Researcher: This site on a ketosteroid isomerase-like protein from Tumebacillus mixes greasy side chains with acidic loops and exposed backbone. How does a 67-residue minibinder cover the grease while satisfying the polar groups?

The target is: MNKTLIAELNLFLKRYEDATNSHDFAQVAELIAEDAIYWFTDSSCEGIAAIRAYFDQGWATVKEEVYSIRGVRWIAQSDTVSTCTYEFYWQGYIEGVLCEGGGRGTNVLVKQGGRWQIIHEHLSIEQK

The starting binder is: REERLRRERRDLLFAVLREQGISISQFNPGSPRFQRVYEAVKEVESRYFEDPDGLSLAFEEVLRALQ

A model of the two together, with the target as the first chain:
């Protein structure tokens, strides 16, 4: 197991979590490939403009949103391509009511020019 | 007055979500399904929330708009 690679990848996900919690898509955009594909639980977003719109709508509706990633597993990794699974959670206020939700995610990352970027994120609700 | 309007918007929003079978915990906050409901609620609030008894009329109009 390459512990240096895993630490690098975990730092990337921490940056993604922090960028998401900044509620500023410019920060998230630094971590996403221009042609990334996101499959949200009920919508497909292809390309960074569509992904931005989805994030911006969420932040506009859910005030003080806090997003967290837990239970990360790097199920395949190399110096240039890596894939993880995780659980995600969010909470925030919709019209003054505290709401929360979550599910599971799978992300595919590529490293280009010394930088990791997400090329695909697939989210689903947790089945139980 | 502003607190009353926010409470009525909240009550209408969550009543419509229940009627449509939308569980917020099972969707991402940017979900188009949720956003359609939210926008429909916002469209009717200026017409109905000035009348204290207008909430049920607003509910019916939102449900029509979502069909």
């Amino acid at each position: 197991m390459n512990k240096t690679l895993i630490a690098e990848l975990n730092l990337f996900l921490k940056r993604y979590e922090d960028a998401t919690n900044s509620h500023d898509f410019a920060q998230v955009a630094e971590l996403i490939a221009e042609d990334a594909i996101y499959w949200f639980t009920d919508s497909s977003c292809e390309g960074i403009a569509a992904i931005r719109a989805y994030f911006d709508q969420g932040w506009a509706t859910v005030k003080e949103e806090v997003y967290s990633i837990r239970g990360v597993r790097w199920i395949a990794q190399s110096d240039t391509v890596s894939t993880c699974t995780y659980e995600f959670y969010w909470q925030g206020y919709i019209e003054g009511v505290l709401c929360e939700g979550g599910g599971r995610g799978t992300n595919v990352l590529v490293k280009q020019g010394g930088r990791w970027q997400i090329i695909h994120e697939h989210l689903s609700i947790e089945q139980k | 007055r502003e607190e009353r309007l926010r409470r009525e918007r909240r009550d209408l929003l969550f009543a419509v979500l229940r009627e449509q079978g939308i569980s917020i915990s099972q969707f991402n906050p940017g979900s188009p399904r949720f956003q359609r409901v939210y926008e429909a609620v916002k469209e009717v609030e200026s017409r109905y929330f000035e009348d204290p008894d207008g909430l049920s009329l607003a509910f019916e109009e939102v449900l029509r708009a979502l069909q």

Modeller: Every structure and outcome here is predicted, and none rests on binding measurements. The binder's first helix lies against target I94, E95, V97 and C99. The following loop crosses target W90 and D42, and the second helix meets target Q57 and T61.

Researcher: Can I order the binder mutations F27N, G30K and Y38F without losing binding?

Modeller: No, predicted binding drops, with no reliable pose. Loop residue F27 loses the ring that lay against target D42, G30 gains bulk near target Y54, and Y38 loses the hydroxyl that bonded to target E95. Any could be responsible.

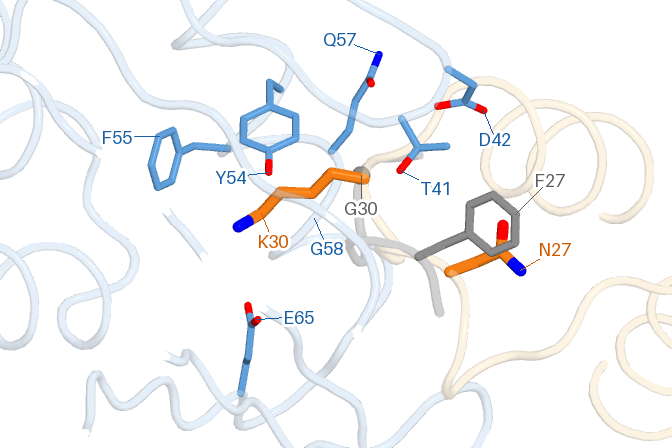
G30K and F27N near target D42, Y54 and Q57, with old side chains gray, new ones orange and target residues blue. Here and below, any dashes link polar atoms that lie close in one sampled model; the discussion ignores those that don't recur across predictions.

Researcher: What is the expected effect of S25P, L57K and V62A?

Modeller: They are expected to weaken binding, and the binder cannot be placed confidently. Proline restricts the loop beside target E100. The other mutations lie in the third helix, off the interface, and might disturb the fold.

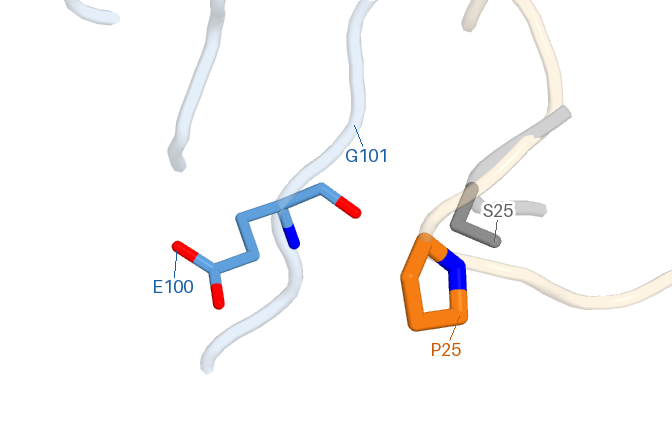
S25P beside target E100 and G101.

Researcher: Would S23D, Q26N and E39K bind better or worse than the start?

Modeller: Better, by prediction, so all three carry forward. Q26 rested against target I125; the shorter N26 keeps that contact and hydrogen-bonds to the backbone of target G102 and E126, plausibly anchoring the loop. D23 and K39 make only glancing contacts. Binder F27 now meets target W90, I94 and C99, although R9 loses its salt bridge to target E95.

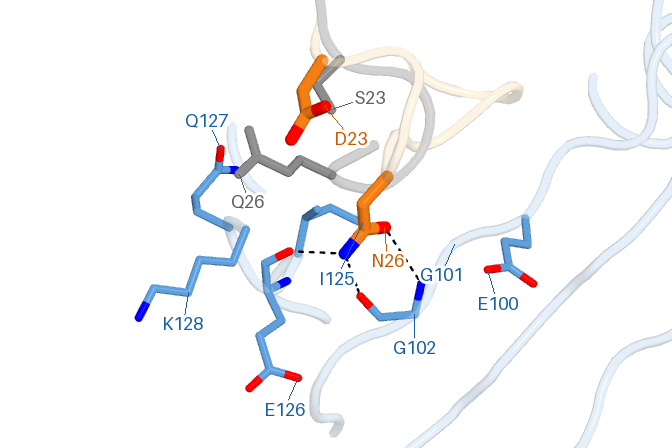
Q26N and S23D near target G102, I125, E126 and K128.

Researcher: If F14Y, N26G and Y38A go in, what happens?

Modeller: Predicted binding falls sharply, leaving no dependable pose. F14 gains a hydroxyl at the greasy target patch of I94, V97 and C99, N26 loses its bonding amide, and Y38 loses the ring against target T61.

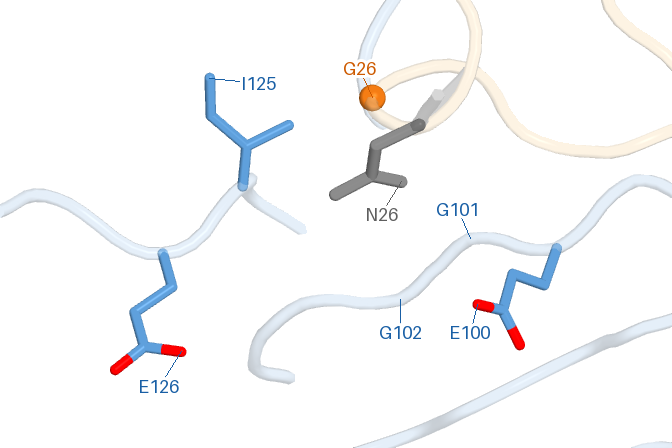
N26G beside target G102, I125 and E126.

Researcher: Is it true that S25G and F27T leave binding unaffected?

Modeller: No, it is predicted to drop. T27 keeps a backbone hydrogen bond to target W90 but loses phenylalanine's nonpolar contacts. G25 gains a backbone bond to target G102, while binder N26 loses its bonds to G102 and E126, apparently a poor exchange.

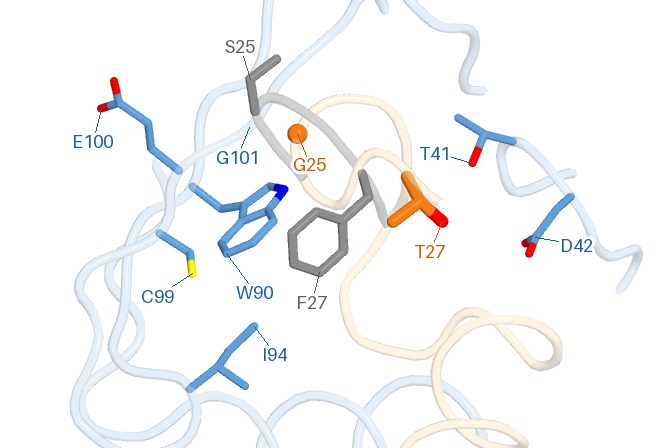
F27T and S25G near target W90, I94, C99 and E100.

Researcher: How do F14I and G30A fare against the best design so far?

Modeller: They fare worse in the prediction. A30 adds contact with target Y54, but I14 no longer holds against target I94, V97 and C99. Isoleucine is greasy too, so the ring's reach probably matters.

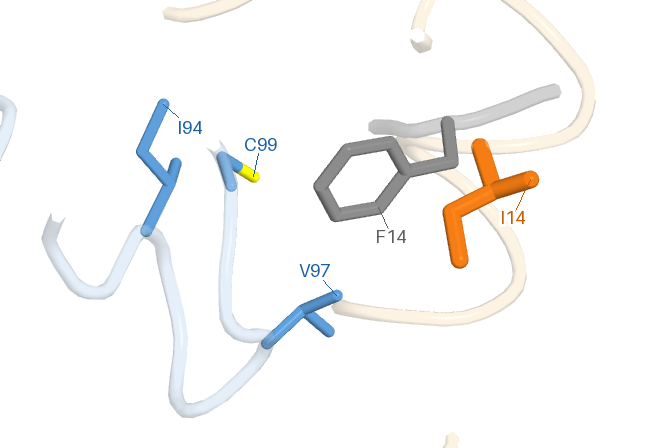
F14I opposite target I94, V97 and C99.

Researcher: Can I safely order L17A, S25D, N28D and F59Y?

Modeller: No, binding likely drops in the model. D28 keeps asparagine's hydrogen bond to target Y54 but puts negative charge near target D42. D25 still only grazes the target. Positions 17 and 59 lack steady target contacts and could act through the fold.

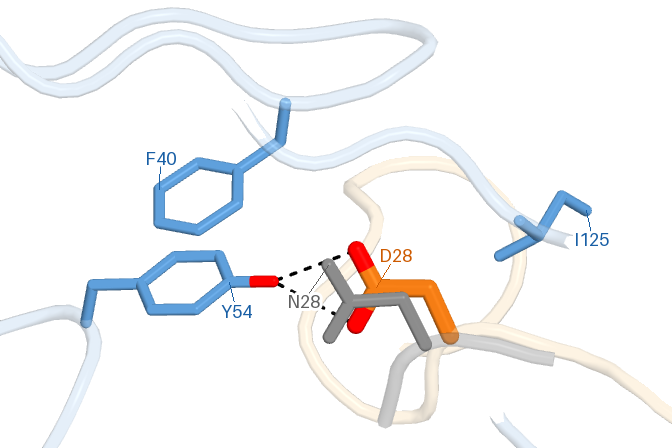
N28D near target F40, Y54 and I125.

Researcher: Briefly, what should I expect from D23I, F27H, G30P and R33E?

Modeller: Expect much weaker binding, with no trustworthy pose. H27 is more polar than the ring that covered target W90, proline constrains the loop, and E33 puts an acid where arginine met target D42. Position 23 had little contact to lose.

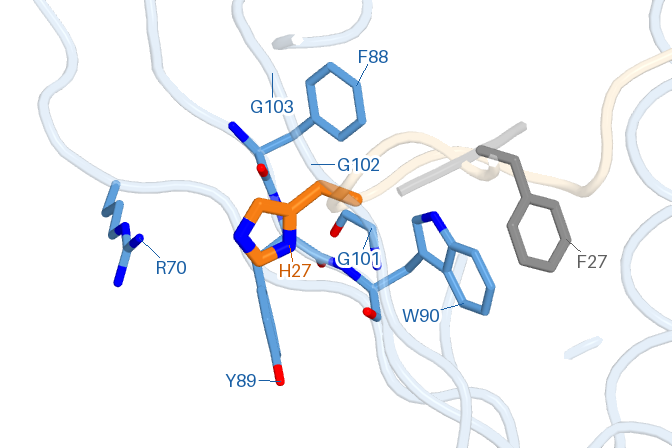
F27H, overlaid on the earlier pose, near target F88, W90 and G102.

Researcher: Would F27P with N28D bind better or worse?

Modeller: Better, the predictions say, and both are kept. P27 retains contact with target W90, giving up I94, C99 and the backbone bond. D28 still bonds to target Y54 and adds hydrogen bonds to target T41 and the D42 backbone. Proline may shape the loop to suit aspartate, which appeared in a losing combination earlier, but neither mutation is tested alone.

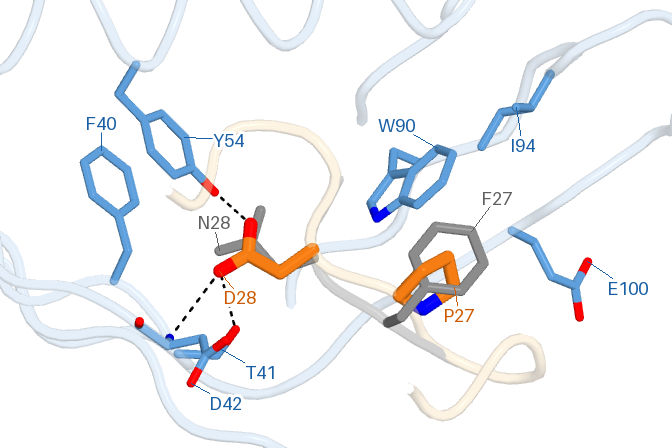
N28D and F27P near target T41, D42, Y54 and W90.

Researcher: What happens with R9K, P29G, Q35R and K39F?

Modeller: Computed binding decreases greatly, and the pose is uncertain. Glycine removes the proline ring that sat against target T61, V62 and W90. Q35 and K39, which hydrogen-bonded to target T61 and Q57 respectively, are also replaced. R9 had only brushed target E95.

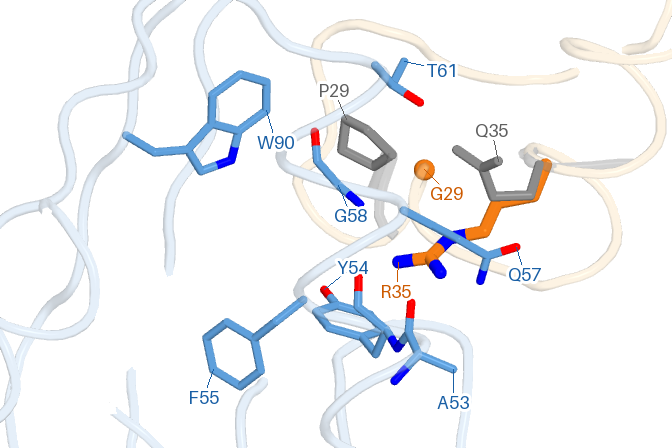
Q35R and P29G, overlaid on the earlier pose, near target Q57, T61 and W90.

Researcher: Do D11E and P32K leave binding unchanged?

Modeller: No, a large drop is predicted, without a credible pose. D11 had no steady target contact, while P32 began the second helix against target S43. Those contacts do little to explain the loss.

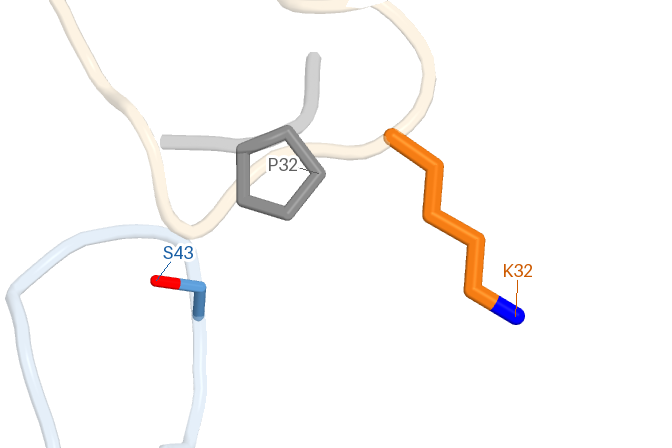
P32K, overlaid on the earlier pose, beside target S43.

Researcher: How does the variant with F14I and N26P fare?

Modeller: Far worse in the model, which finds no convincing placement. The ring at 14 is gone again, and proline lacks the amide side chain that suits the backbone of target G102.

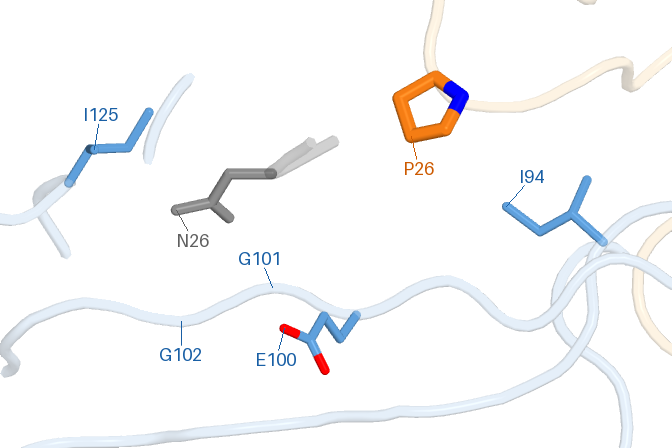
N26P, overlaid on the earlier pose, near target G101, G102 and I125.

Researcher: Can I order R10Q, P32K and E43A without worry?

Modeller: No, predicted binding drops steeply and no pose is reliable. R10 lay against target V97 and P32 against target S43. Binder E43 had no steady target contact, so any effect there may be indirect.

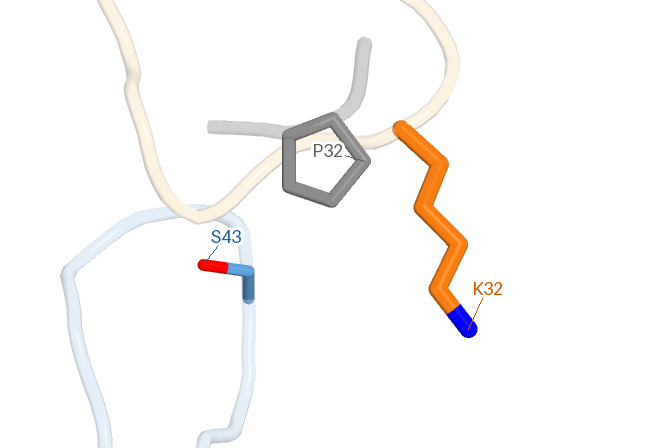
P32K, overlaid on the earlier pose, next to target S43.

Researcher: What is the expected effect of R7K, R10Q, S25D and P32K?

Modeller: They are expected to enhance binding, and all four carry forward. Q10 keeps target V97 and adds a hydrogen bond to the E95 backbone. K32 keeps target S43 and bonds to D42 through its own backbone. K7 and D25 make little or no contact, and binder D28 loses its bonds to target D42 and Y54. R10Q and P32K also featured in the preceding loss, so their companions evidently matter, though the contacts do not show why.

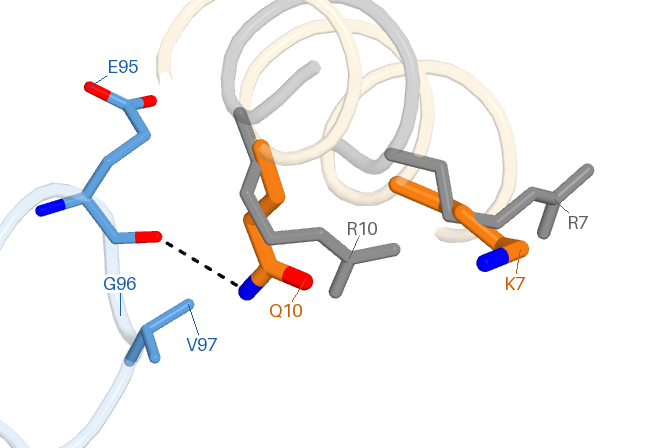
R10Q and R7K near target E95, G96 and V97.

Researcher: Would R9F, D25H and R33M bind better or worse than the best design so far?

Modeller: Much worse, by prediction. F9 loses arginine's contact with target E95, and M33 loses the backbone hydrogen bond to target D42. H25 remains peripheral. Removing positive charges beside these acids is a plausible cause.

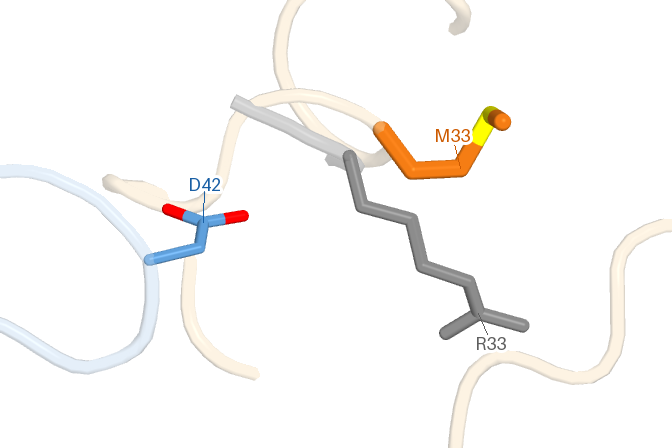
R33M beside target D42.

Researcher: What happens if F14V, P29L and S31K go in?

Modeller: Predicted binding decreases heavily, with no firm pose. Valine shortens the reach toward target I94, V97 and C99. Leucine replaces the compact proline against target V62, W90 and I94, and lysine adds bulk near target D42.

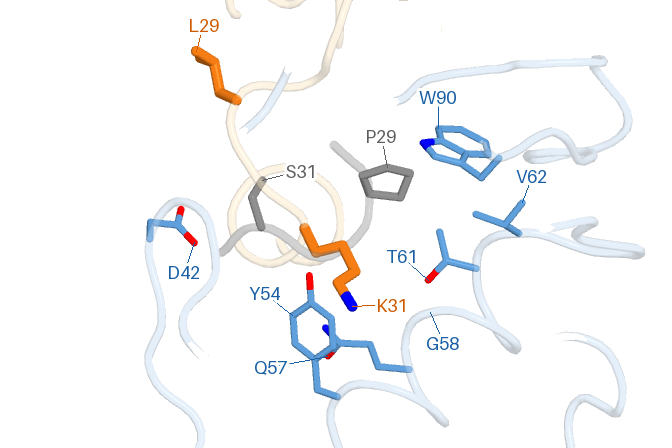
P29L and S31K, overlaid on the earlier pose, near target D42, V62 and W90.

Researcher: Is binding unaffected by R9Q, F14I, D28L and Y38N?

Modeller: No, it is predicted to fall a long way, and placement is doubtful. Leucine cannot make D28's hydrogen bond to target T41. The rings at 14 and 38 also go, along with the positive charge beside target E95.

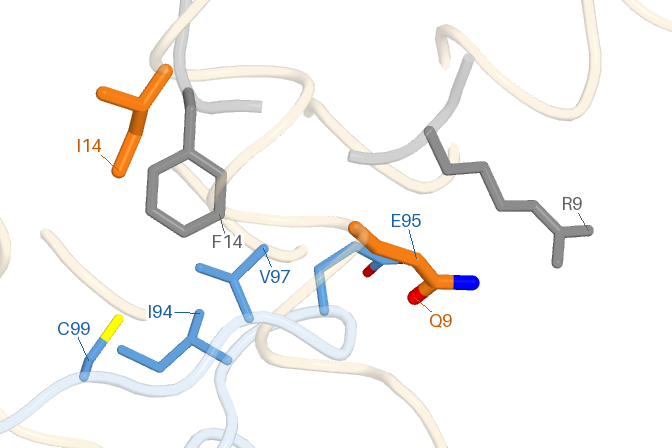
R9Q and F14I, overlaid on the earlier pose, near target I94, E95 and V97.

Researcher: How do Q35E and Y38Q fare?

Modeller: They fare far worse computationally, with no assured pose. Both positions met target T61. Glutamate cannot donate a hydrogen bond as Q35 could, and glutamine lacks tyrosine's broad face.

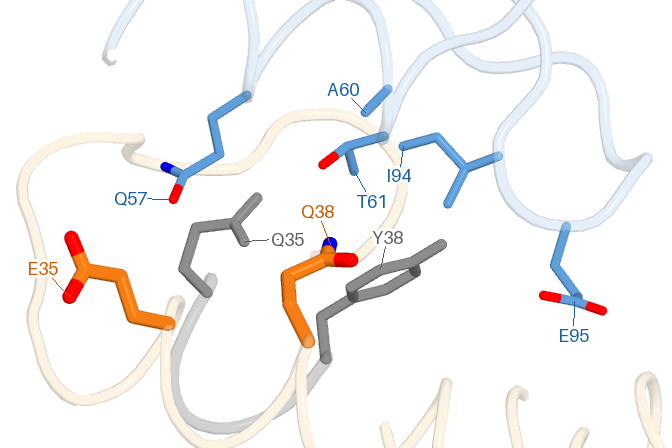
Y38Q and Q35E, overlaid on the earlier pose, near target Q57, T61 and E95.

Researcher: Can I order F34R, K39S and K42R without losing binding?

Modeller: No, a large loss is predicted, with the pose unresolved. R34 puts charge where phenylalanine covered target I94, and S39 may be too short to reach target Q57. Binder K42 formed a salt bridge with target E95, which arginine could in principle keep.

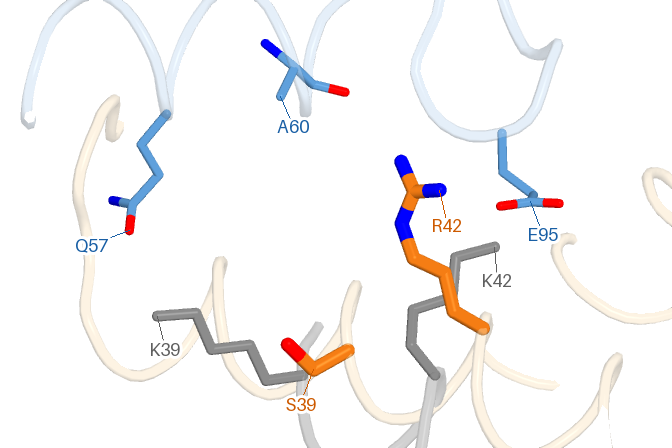
K42R and K39S, overlaid on the earlier pose, near target Q57, A60 and E95.

Researcher: Which design is best overall?

Modeller: The one carrying R7K, R10Q, S23D, S25D, Q26N, F27P, N28D, P32K and E39K. It is predicted to bind far better than the start, with a confidently modelled interface.

Its sequence is: REERLRKERQDLLFAVLREQGIDIDNPDPGSKRFQRVYKAVKEVESRYFEDPDGLSLAFEEVLRALQ

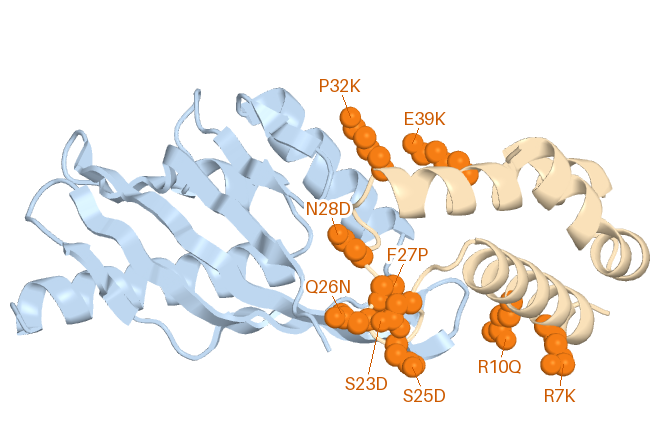
The final complex, with the target pale blue, the binder pale orange and changed side chains as orange spheres.

Researcher: What does this target want from a binder?

Modeller: The predictions favor nonpolar cover from binder F14 over target I94, V97 and C99, P27 and P29 over target W90, F34 on target I94 and Y38 on target T61. Around these they favor hydrogen bonders: N26 to the target backbone at G102 and E126, D28 to target T41, Q10 to the target E95 backbone, Q35 to target T61 and K39 to target Q57. Basic binder residues sit by the acids, R9 and K42 near target E95, K32 and R33 near target D42.

They disfavor replacing F14, N26, P29 or Y38, and putting polar side chains at 27. Every trial changes several positions, however, so these preferences are inferred from combinations.